# Editing a nanobody against a bacterial DUF4304 protein

The target, a bacterial DUF4304 domain-containing protein: MSAKGRELIDSALVPTHVKRPPKKPRFNYIVGFETRWHGGFFYFVAKYASPGPHASSPFFAQPFARFAYQGDGRFRLAYMRHTGQWWEIRSGIDMNEALEIVRQGGLFSP

The starting binder, a 118-residue nanobody: EVQLVESGGGLVQPGGSLRLSCTASGMIGSIIEMGWYRQAPGNQRELAATIVLGRFEIYADSVKGRFTISRDKNTVYLQMNSLKPEDTAVYYCHLLERLAPLVYPDYWGQGTQVTVSS

In silico complex, binder last:
Amino acid sequence: MSAKGRELIDSALVPTHVKRPPKKPRFNYIVGFETRWHGGFFYFVAKYASPGPHASSPFFAQPFARFAYQGDGRFRLAYMRHTGQWWEIRSGIDMNEALEIVRQGGLFSP
Amino acid sequence: EVQLVESGGGLVQPGGSLRLSCTASGMIGSIIEMGWYRQAPGNQRELAATIVLGRFEIYADSVKGRFTISRDKNTVYLQMNSLKPEDTAVYYCHLLERLAPLVYPDYWGQGTQVTVSS
């Protein structure tokens, strides 16, 4: 899981989403990705720069995709809603299928 | 400004069917979620069904197998079959728009009453 997650980050997520910092940044912008294990879940986490005048920190992290192993090489895949709630959008899918959904973006495009 | 126009509510006997529709206009960004929430008297508003990215249908457990959500362009439909008295609620169309990274305004319809009684 971690090795395949790192491969997805390096080969797809960073090249697609990590750009030069804006000259006049007005909004949060992505600066990188990491993976995290917590509570039996595997997460993709986006890292953002916070250029706004009221930011409590220059950077913050936002989990955006969550994998739960359900046995037999199958996974449940969830995305982080704007409310902070995780919603499962697929279950019973293999690792490659789950990684492809994250790669395609939309929900998983910070 | 996003506008949501709902129709299709009404009174029906248990076991009956209704079809709700909701048409959205005025979006500037992309649609992330579009679907239906419901609120019965004395309860909080809860998800009934929604389509995420036009691809991933999510249903509340209480309606799985009885309700079918579908989308055609900017219109979402909720086909409600085998209706039960417990399905009595005001049904609200919901749309989540993405304007920019981490900027996700949501919009709600005015609601349409569904009443299931013998």

The site centered on the target's Tyr79, Arg81 and Trp87, flanked by Leu107, His82 and an aromatic patch at Tyr48 and Phe60. Every structure and binding verdict here came from prediction, with nothing measured.

Each candidate was built on the parent, the best design up to that point. Edited residues always belong to the binder, and numbering runs sequentially along each chain.

## Candidate 1: Asn53, Ile96, Ile102

Asparagine went in place of Leu53, which lay against target Gly106 and Leu107. Isoleucines replaced Leu96, on target His82, and Leu102, on target Tyr48 and Phe60.

In this binder, the edits reduced predicted binding. No reliable pose emerged to explain why, and the parent stayed.

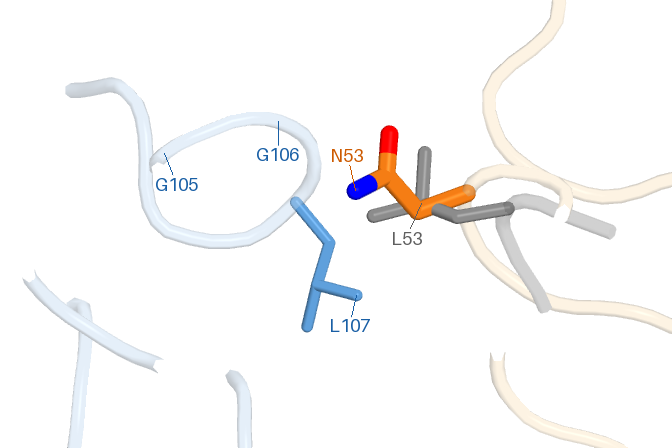
Asparagine (orange) in place of Leu53 (gray), with target Gly106 and Leu107 (blue). These views use one predicted model apiece and draw its polar contacts as dashes; the discussion ignores those that don't recur across predictions.

## Candidate 2: Phe32, Tyr53, Asp104

Phenylalanine replaced Ile32, which grazed target Leu107, and tyrosine replaced Leu53 on the same target loop. Aspartate went in place of Tyr104, which rested on target His82.

With these edits, the binder was expected to bind far worse, and they were dropped. Its placement was uncertain, but losing the ring against target His82 may have hurt.

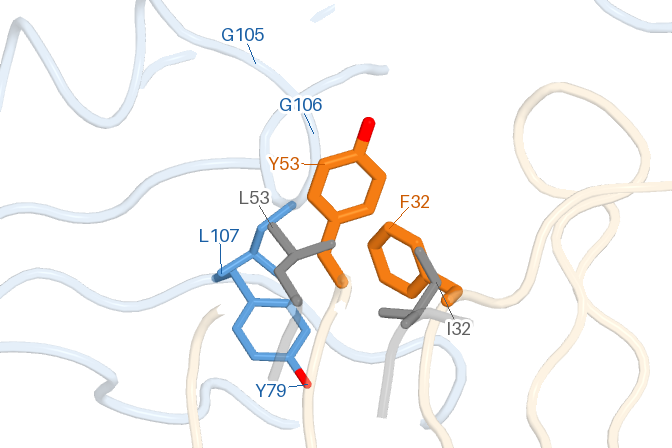
Tyrosine in place of Leu53 and phenylalanine in place of Ile32, with target Tyr79 and Leu107.

## Candidate 3: Ile53, Tyr55, Val102

Isoleucine replaced Leu53 beside target Leu107, tyrosine replaced Arg55, which hydrogen-bonded to target Gln104, and valine replaced Leu102 on the target's aromatic patch.

The prediction was strongly affinity-reducing, so the parent remained. No dependable structure resulted, though a side chain branching nearer the backbone might reach the patch poorly.

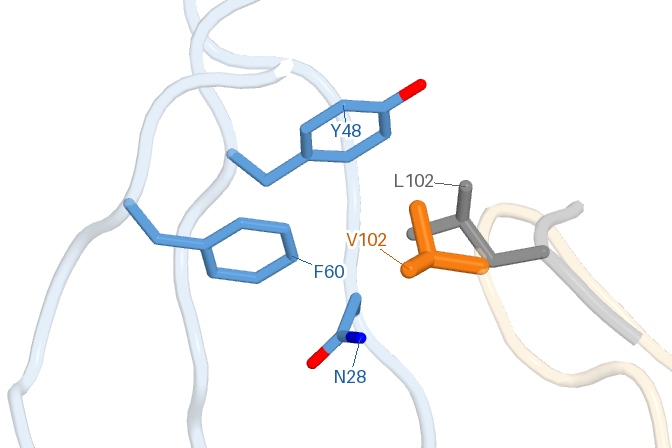
Valine in place of Leu102, with target Asn28, Tyr48 and Phe60.

## Candidate 4: Ile52, Tyr56, Arg96

Isoleucine went in place of Val52, which touched target Tyr79 and Leu107. Tyrosine replaced Phe56, nestled among target Ile89, Arg90, Ile101 and Leu107, and arginine replaced Leu96 at target His82.

These edits sharply reduced modelled binding and were discarded. The pose was unresolved, but the new arginine could have been repelled by target Arg81.

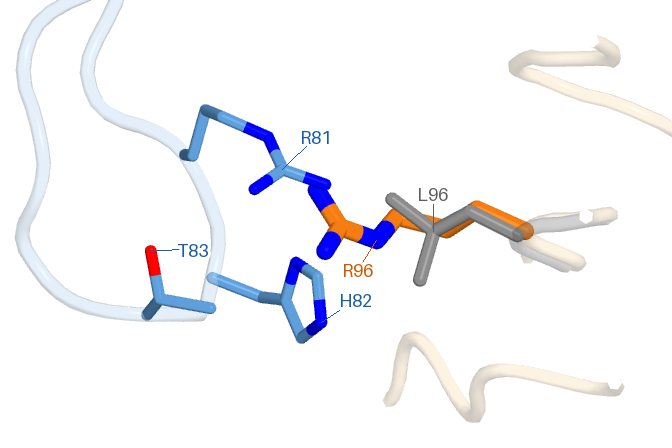
Arginine in place of Leu96, laid onto the parent's pose, with target Arg81 and His82.

## Candidate 5: Glu96, Asn98, Gly100

Within CDR3, glutamate replaced Leu96 at target His82, and asparagine replaced Arg98, which brushed target Ser109 and Pro110. Glycine replaced Ala100, which had no stable contact.

This candidate was expected to bind much more weakly and was set aside. With no trustworthy pose, lost hydrophobic packing and a floppier loop were only possible explanations.

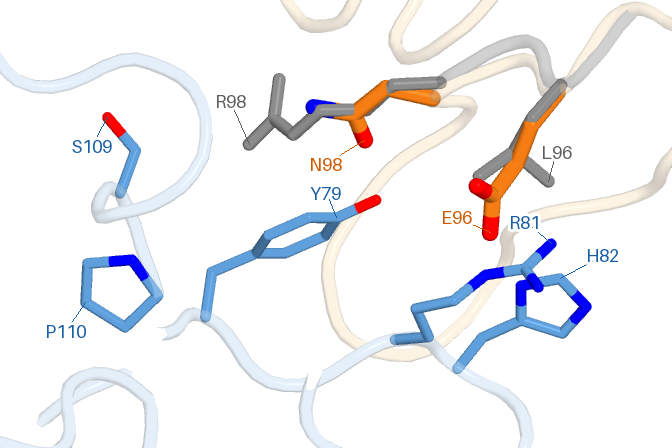
Glutamate in place of Leu96 and asparagine in place of Arg98, with target His82, Ser109 and Pro110.

## Candidate 6: Tyr56, Tyr58, Pro104

Tyrosines went in place of Phe56, beside target Ile89, and Ile58, on target Trp87. Proline replaced Tyr104 at target His82.

The computed verdict was a large affinity loss, and the parent held. The binding geometry was unclear, although crowding at target Trp87 or a proline-distorted CDR3 could have contributed.

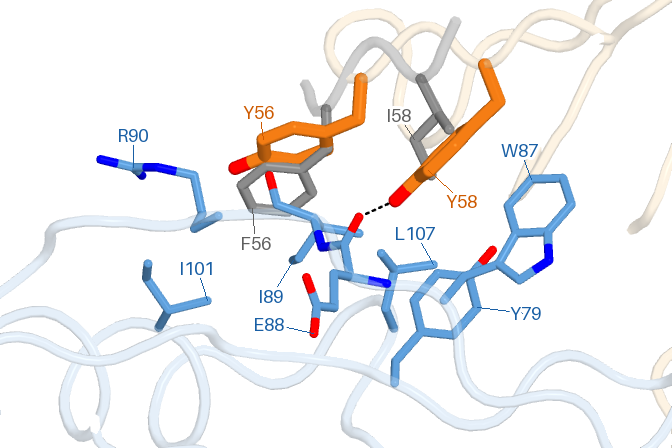
Tyrosines in place of Phe56 and Ile58, with target Trp87, Ile89 and Arg90.

## Candidate 7: Gln53, Lys55, Phe104

Glutamine replaced Leu53 beside target Leu107, lysine replaced Arg55, the partner of target Gln104, and phenylalanine replaced Tyr104 at target His82.

Together they lowered predicted binding and were not kept. Lysine preserved the charge and phenylalanine the ring, but no settled pose showed what was missing.

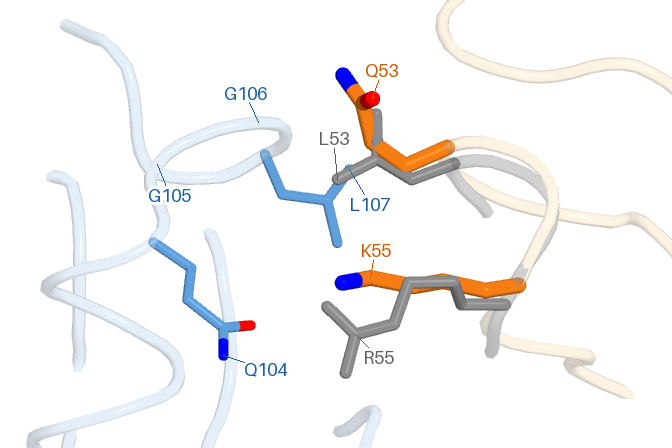
Glutamine in place of Leu53 and lysine in place of Arg55, with target Gln104 and Leu107.

## Candidate 8: Glu106

The only edit was glutamate in place of Asp106, a CDR3 residue that skimmed target His82.

With glutamate there, the binder was predicted to bind better and became the parent. The longer side chain still only grazed target His82, so the contacts did not explain the gain.

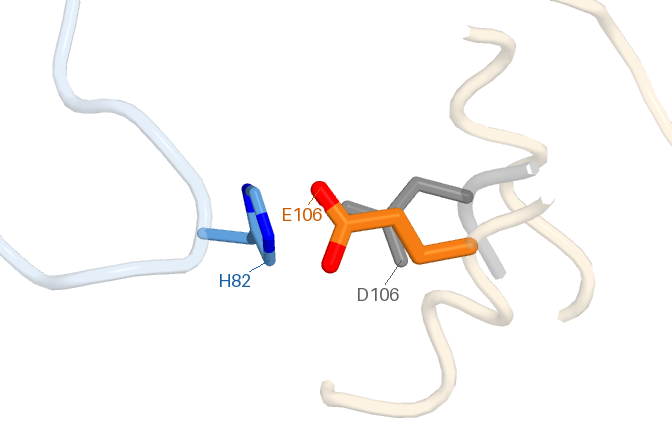
Glutamate in place of Asp106, with target His82.

## Candidate 9: Leu52, Val96, Ala105

Leucine went in place of Val52, which in this parent touched target Tyr79 and Trp87. Valine replaced Leu96 at target His82, and alanine replaced Pro105, which lacked a steady contact.

The set was computed to be affinity-enhancing and was carried forward. Leu52 kept valine's partners and also reached target Leu107, perhaps filling that hydrophobic space better. Val96 still met target His82, and binder Arg98 gained a hydrogen bond to the backbone of target Ser109. No single edit could be credited.

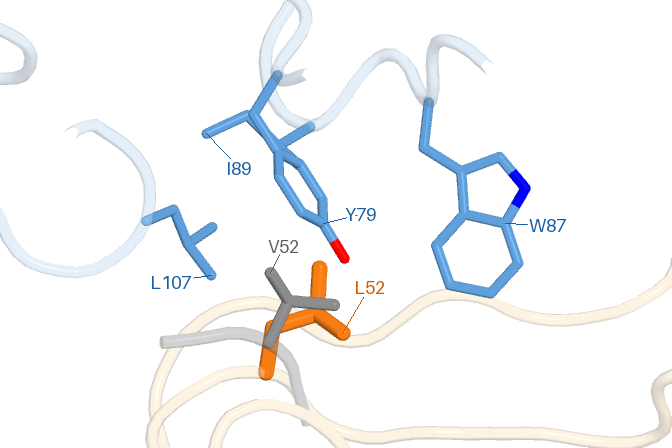
Leucine in place of Val52, with target Tyr79, Trp87 and Leu107.

## Candidate 10: Arg53, Tyr56, Ile101

Arginine replaced Leu53 on target Gly106 and Leu107, and tyrosine replaced Phe56 against target Ile89, Arg90 and Leu107. Isoleucine went in place of Pro101, which lightly touched target Tyr48 and Pro110.

In this binder, the edits boosted predicted binding, giving a new parent. Arg53 and Tyr56 kept their predecessors' contacts, while binder Ile101 settled against target Ile30 and Tyr48. That added packing may have outweighed binder Arg98 losing its hold on target Ser109, though the edits were not tested separately.

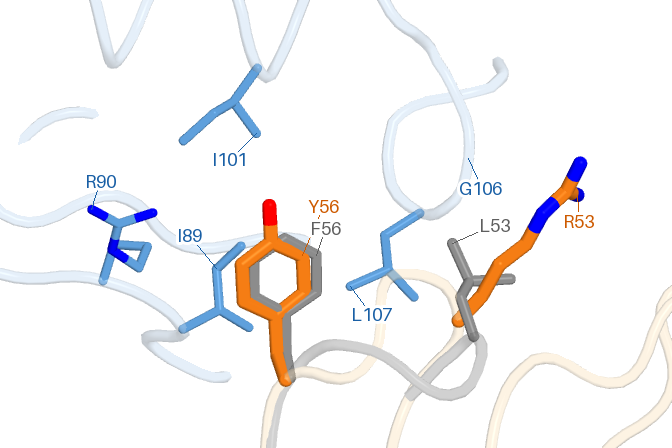
Tyrosine in place of Phe56 and arginine in place of Leu53, with target Ile89, Arg90 and Leu107.

## Candidate 11: Met52, Phe56, Gln98

Methionine replaced Leu52 among target Tyr79, Trp87 and Leu107, and phenylalanine returned in place of Tyr56 beside target Ile89. Glutamine replaced Arg98, by now hydrogen-bonded to the backbone of target Pro110.

So edited, the binder was expected to bind far worse, and the parent stayed. Met52 kept the same partners, Phe56 added target Ile101, and binder Arg53 gained a hydrogen bond to the backbone of target Gly106. However, Gln98 made no lasting contact, binder Tyr37 lost its hydrogen bond to target Arg81, and binder Leu102 left target Tyr48. Those losses may have dominated.

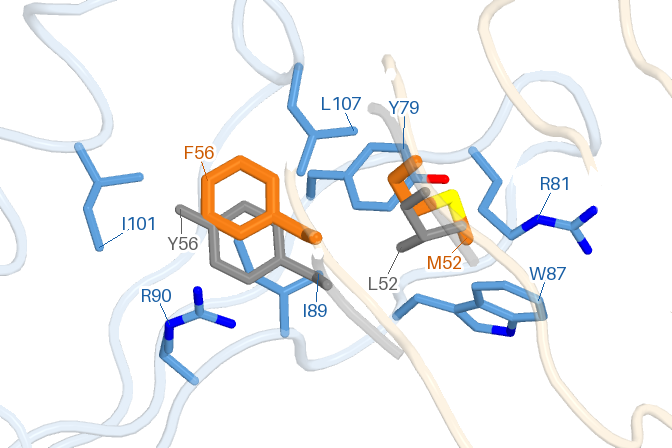
Phenylalanine in place of Tyr56 and methionine in place of Leu52, with target Tyr79, Trp87 and Ile101.

## Candidate 12: Arg103

Arginine went in place of Val103, a CDR3 residue with no consistent target contact.

The edit was predicted to be roughly affinity-neutral and was not adopted. Arginine found no steady partner either, which probably explained the indifference, although binder Glu106 gained packing and a hydrogen bond with target His82.

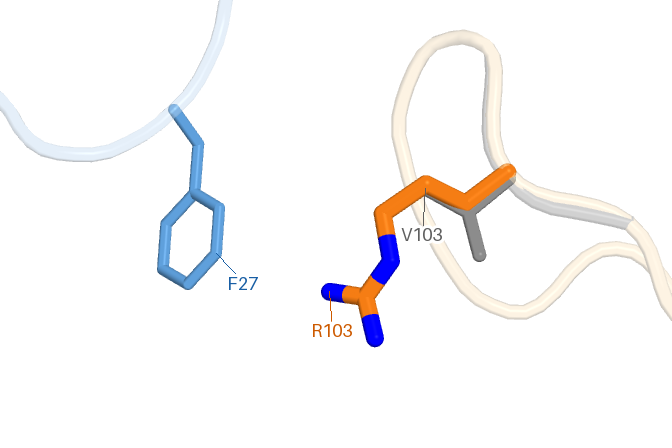
Arginine in place of Val103, with target Phe27.

## Candidate 13: Tyr53, Ser56, Ile104

Tyrosine replaced Arg53 at target Gly106 and Leu107, serine replaced Tyr56 against target Ile89 and Arg90, and isoleucine replaced Tyr104 at target His82.

The edits greatly reduced computed binding and were dropped. The binder could not be placed reliably, but removing the rings at 56 and 104 plausibly cost packing surface.

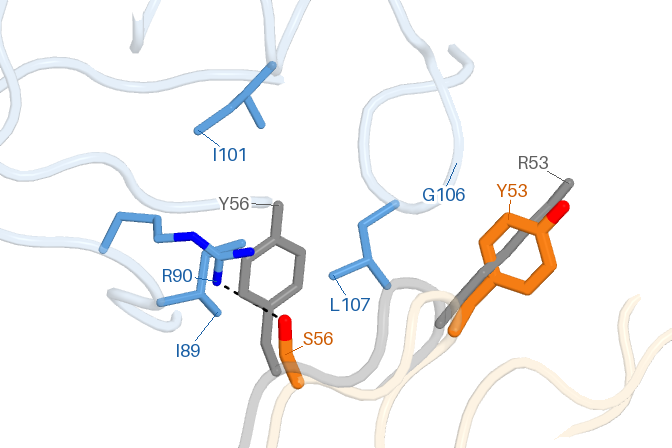
Serine in place of Tyr56 and tyrosine in place of Arg53, with target Ile89, Arg90 and Leu107.

## Candidate 14: Trp52, Arg56, Leu58

Tryptophan went in place of Leu52, among target Tyr79, Trp87 and Leu107. Arginine replaced Tyr56 beside target Arg90, and leucine replaced Ile58 on target Trp87 and Ile89.

With these edits, far weaker binding was expected, and the parent remained. The pose was doubtful, but tryptophan may have been too bulky, and arginine may have been repelled by target Arg90.

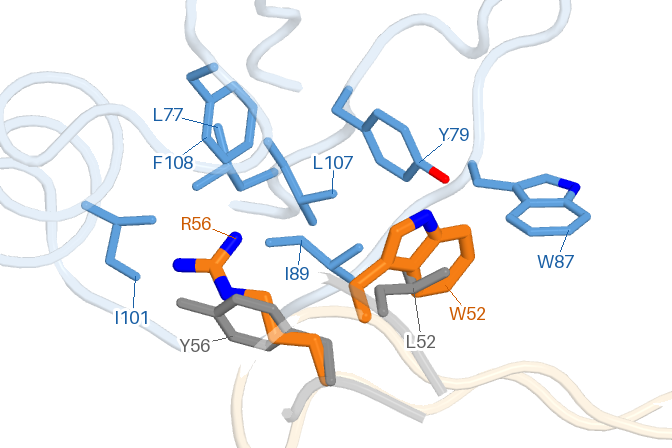
Arginine in place of Tyr56 and tryptophan in place of Leu52, laid onto the parent's pose, with target Tyr79, Trp87 and Leu107.

## Candidate 15: Ser33, Asp52, Val104

Serine replaced Glu33, which hydrogen-bonded to target Tyr79 and formed a salt bridge with target Arg81. Aspartate replaced Leu52 beside target Trp87, and valine replaced Tyr104 at target His82.

The combination was modelled as strongly affinity-reducing and was discarded. No firm pose emerged, but serine could not form the salt bridge, and aspartate probably suited its hydrophobic surroundings poorly.

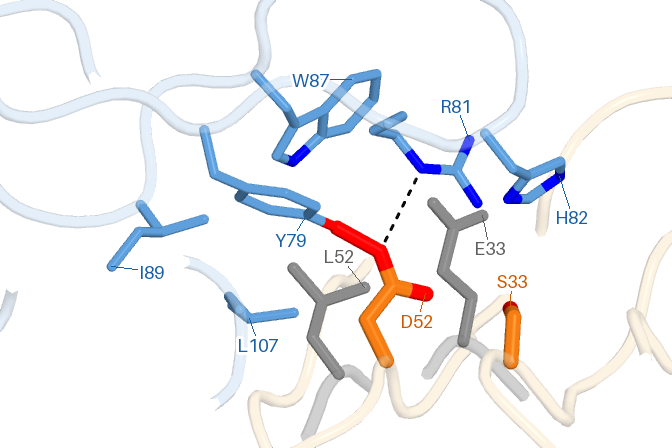
Aspartate in place of Leu52 and serine in place of Glu33, with target Tyr79, Arg81 and Trp87.

## Candidate 16: Val50, Val58, Trp101

Valines replaced Thr50, on target Trp87, and Ile58, on target Trp87 and Ile89. Tryptophan went in place of Ile101, which lay against target Ile30 and Tyr48.

In this binder, the edits cut predicted binding steeply and were not kept. Trp101 added target Pro110, and binder Leu102 and Glu106 picked up target Gln62 and His82, respectively. Both valines met target Trp87, but Val58 missed target Ile89 and binder Arg53 left target Leu107. Looser CDR2 packing may have outweighed the CDR3 additions.

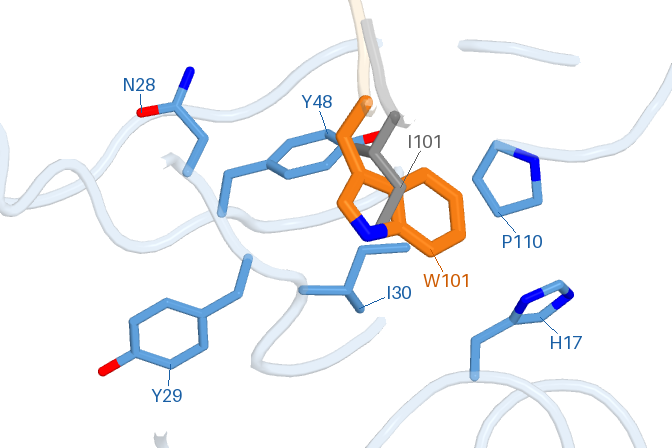
Tryptophan in place of Ile101, with target Ile30, Tyr48 and Pro110.

## The overall best design

Candidate 10 was predicted to bind far better than the start, with a confidently modelled interface. It carried Leu52, Arg53, Tyr56, Val96, Ile101, Ala105 and Glu106.

Its sequence: EVQLVESGGGLVQPGGSLRLSCTASGMIGSIIEMGWYRQAPGNQRELAATILRGRYEIYADSVKGRFTISRDKNTVYLQMNSLKPEDTAVYYCHLVERLAILVYAEYWGQGTQVTVSS

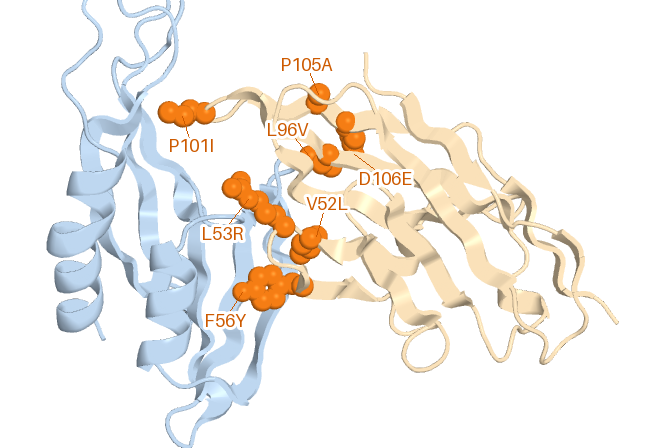
The final complex, with the target pale blue, the binder pale orange and side chains that differ from the start as orange spheres.

## What this target wants

The predictions favored a hydrophobic CDR2 surface beside a polar anchor. Binder Glu33 and Tyr37 held target Arg81, while binder Leu47, Thr50, Leu52 and Ile58 covered target Trp87. The favored binder had a medium-sized aliphatic residue at 52 and an aromatic ring at 56, with leucine or arginine at 53 against target Leu107.

In CDR3, they favored aliphatic side chains at 101 and 102 against target Ile30, Tyr48 and Phe60. Binder Val96 and Tyr104 met target His82, and binder Arg98 reached the target's terminal backbone.

The predictions argued against charge at 52, 56 or 96, great bulk at 52, and a small residue at 56. Every candidate that altered binder Glu33, Ile58, Arg98, Leu102 or Tyr104 also lost predicted binding. Those edits always came in groups, so the caution at any one position is an inference.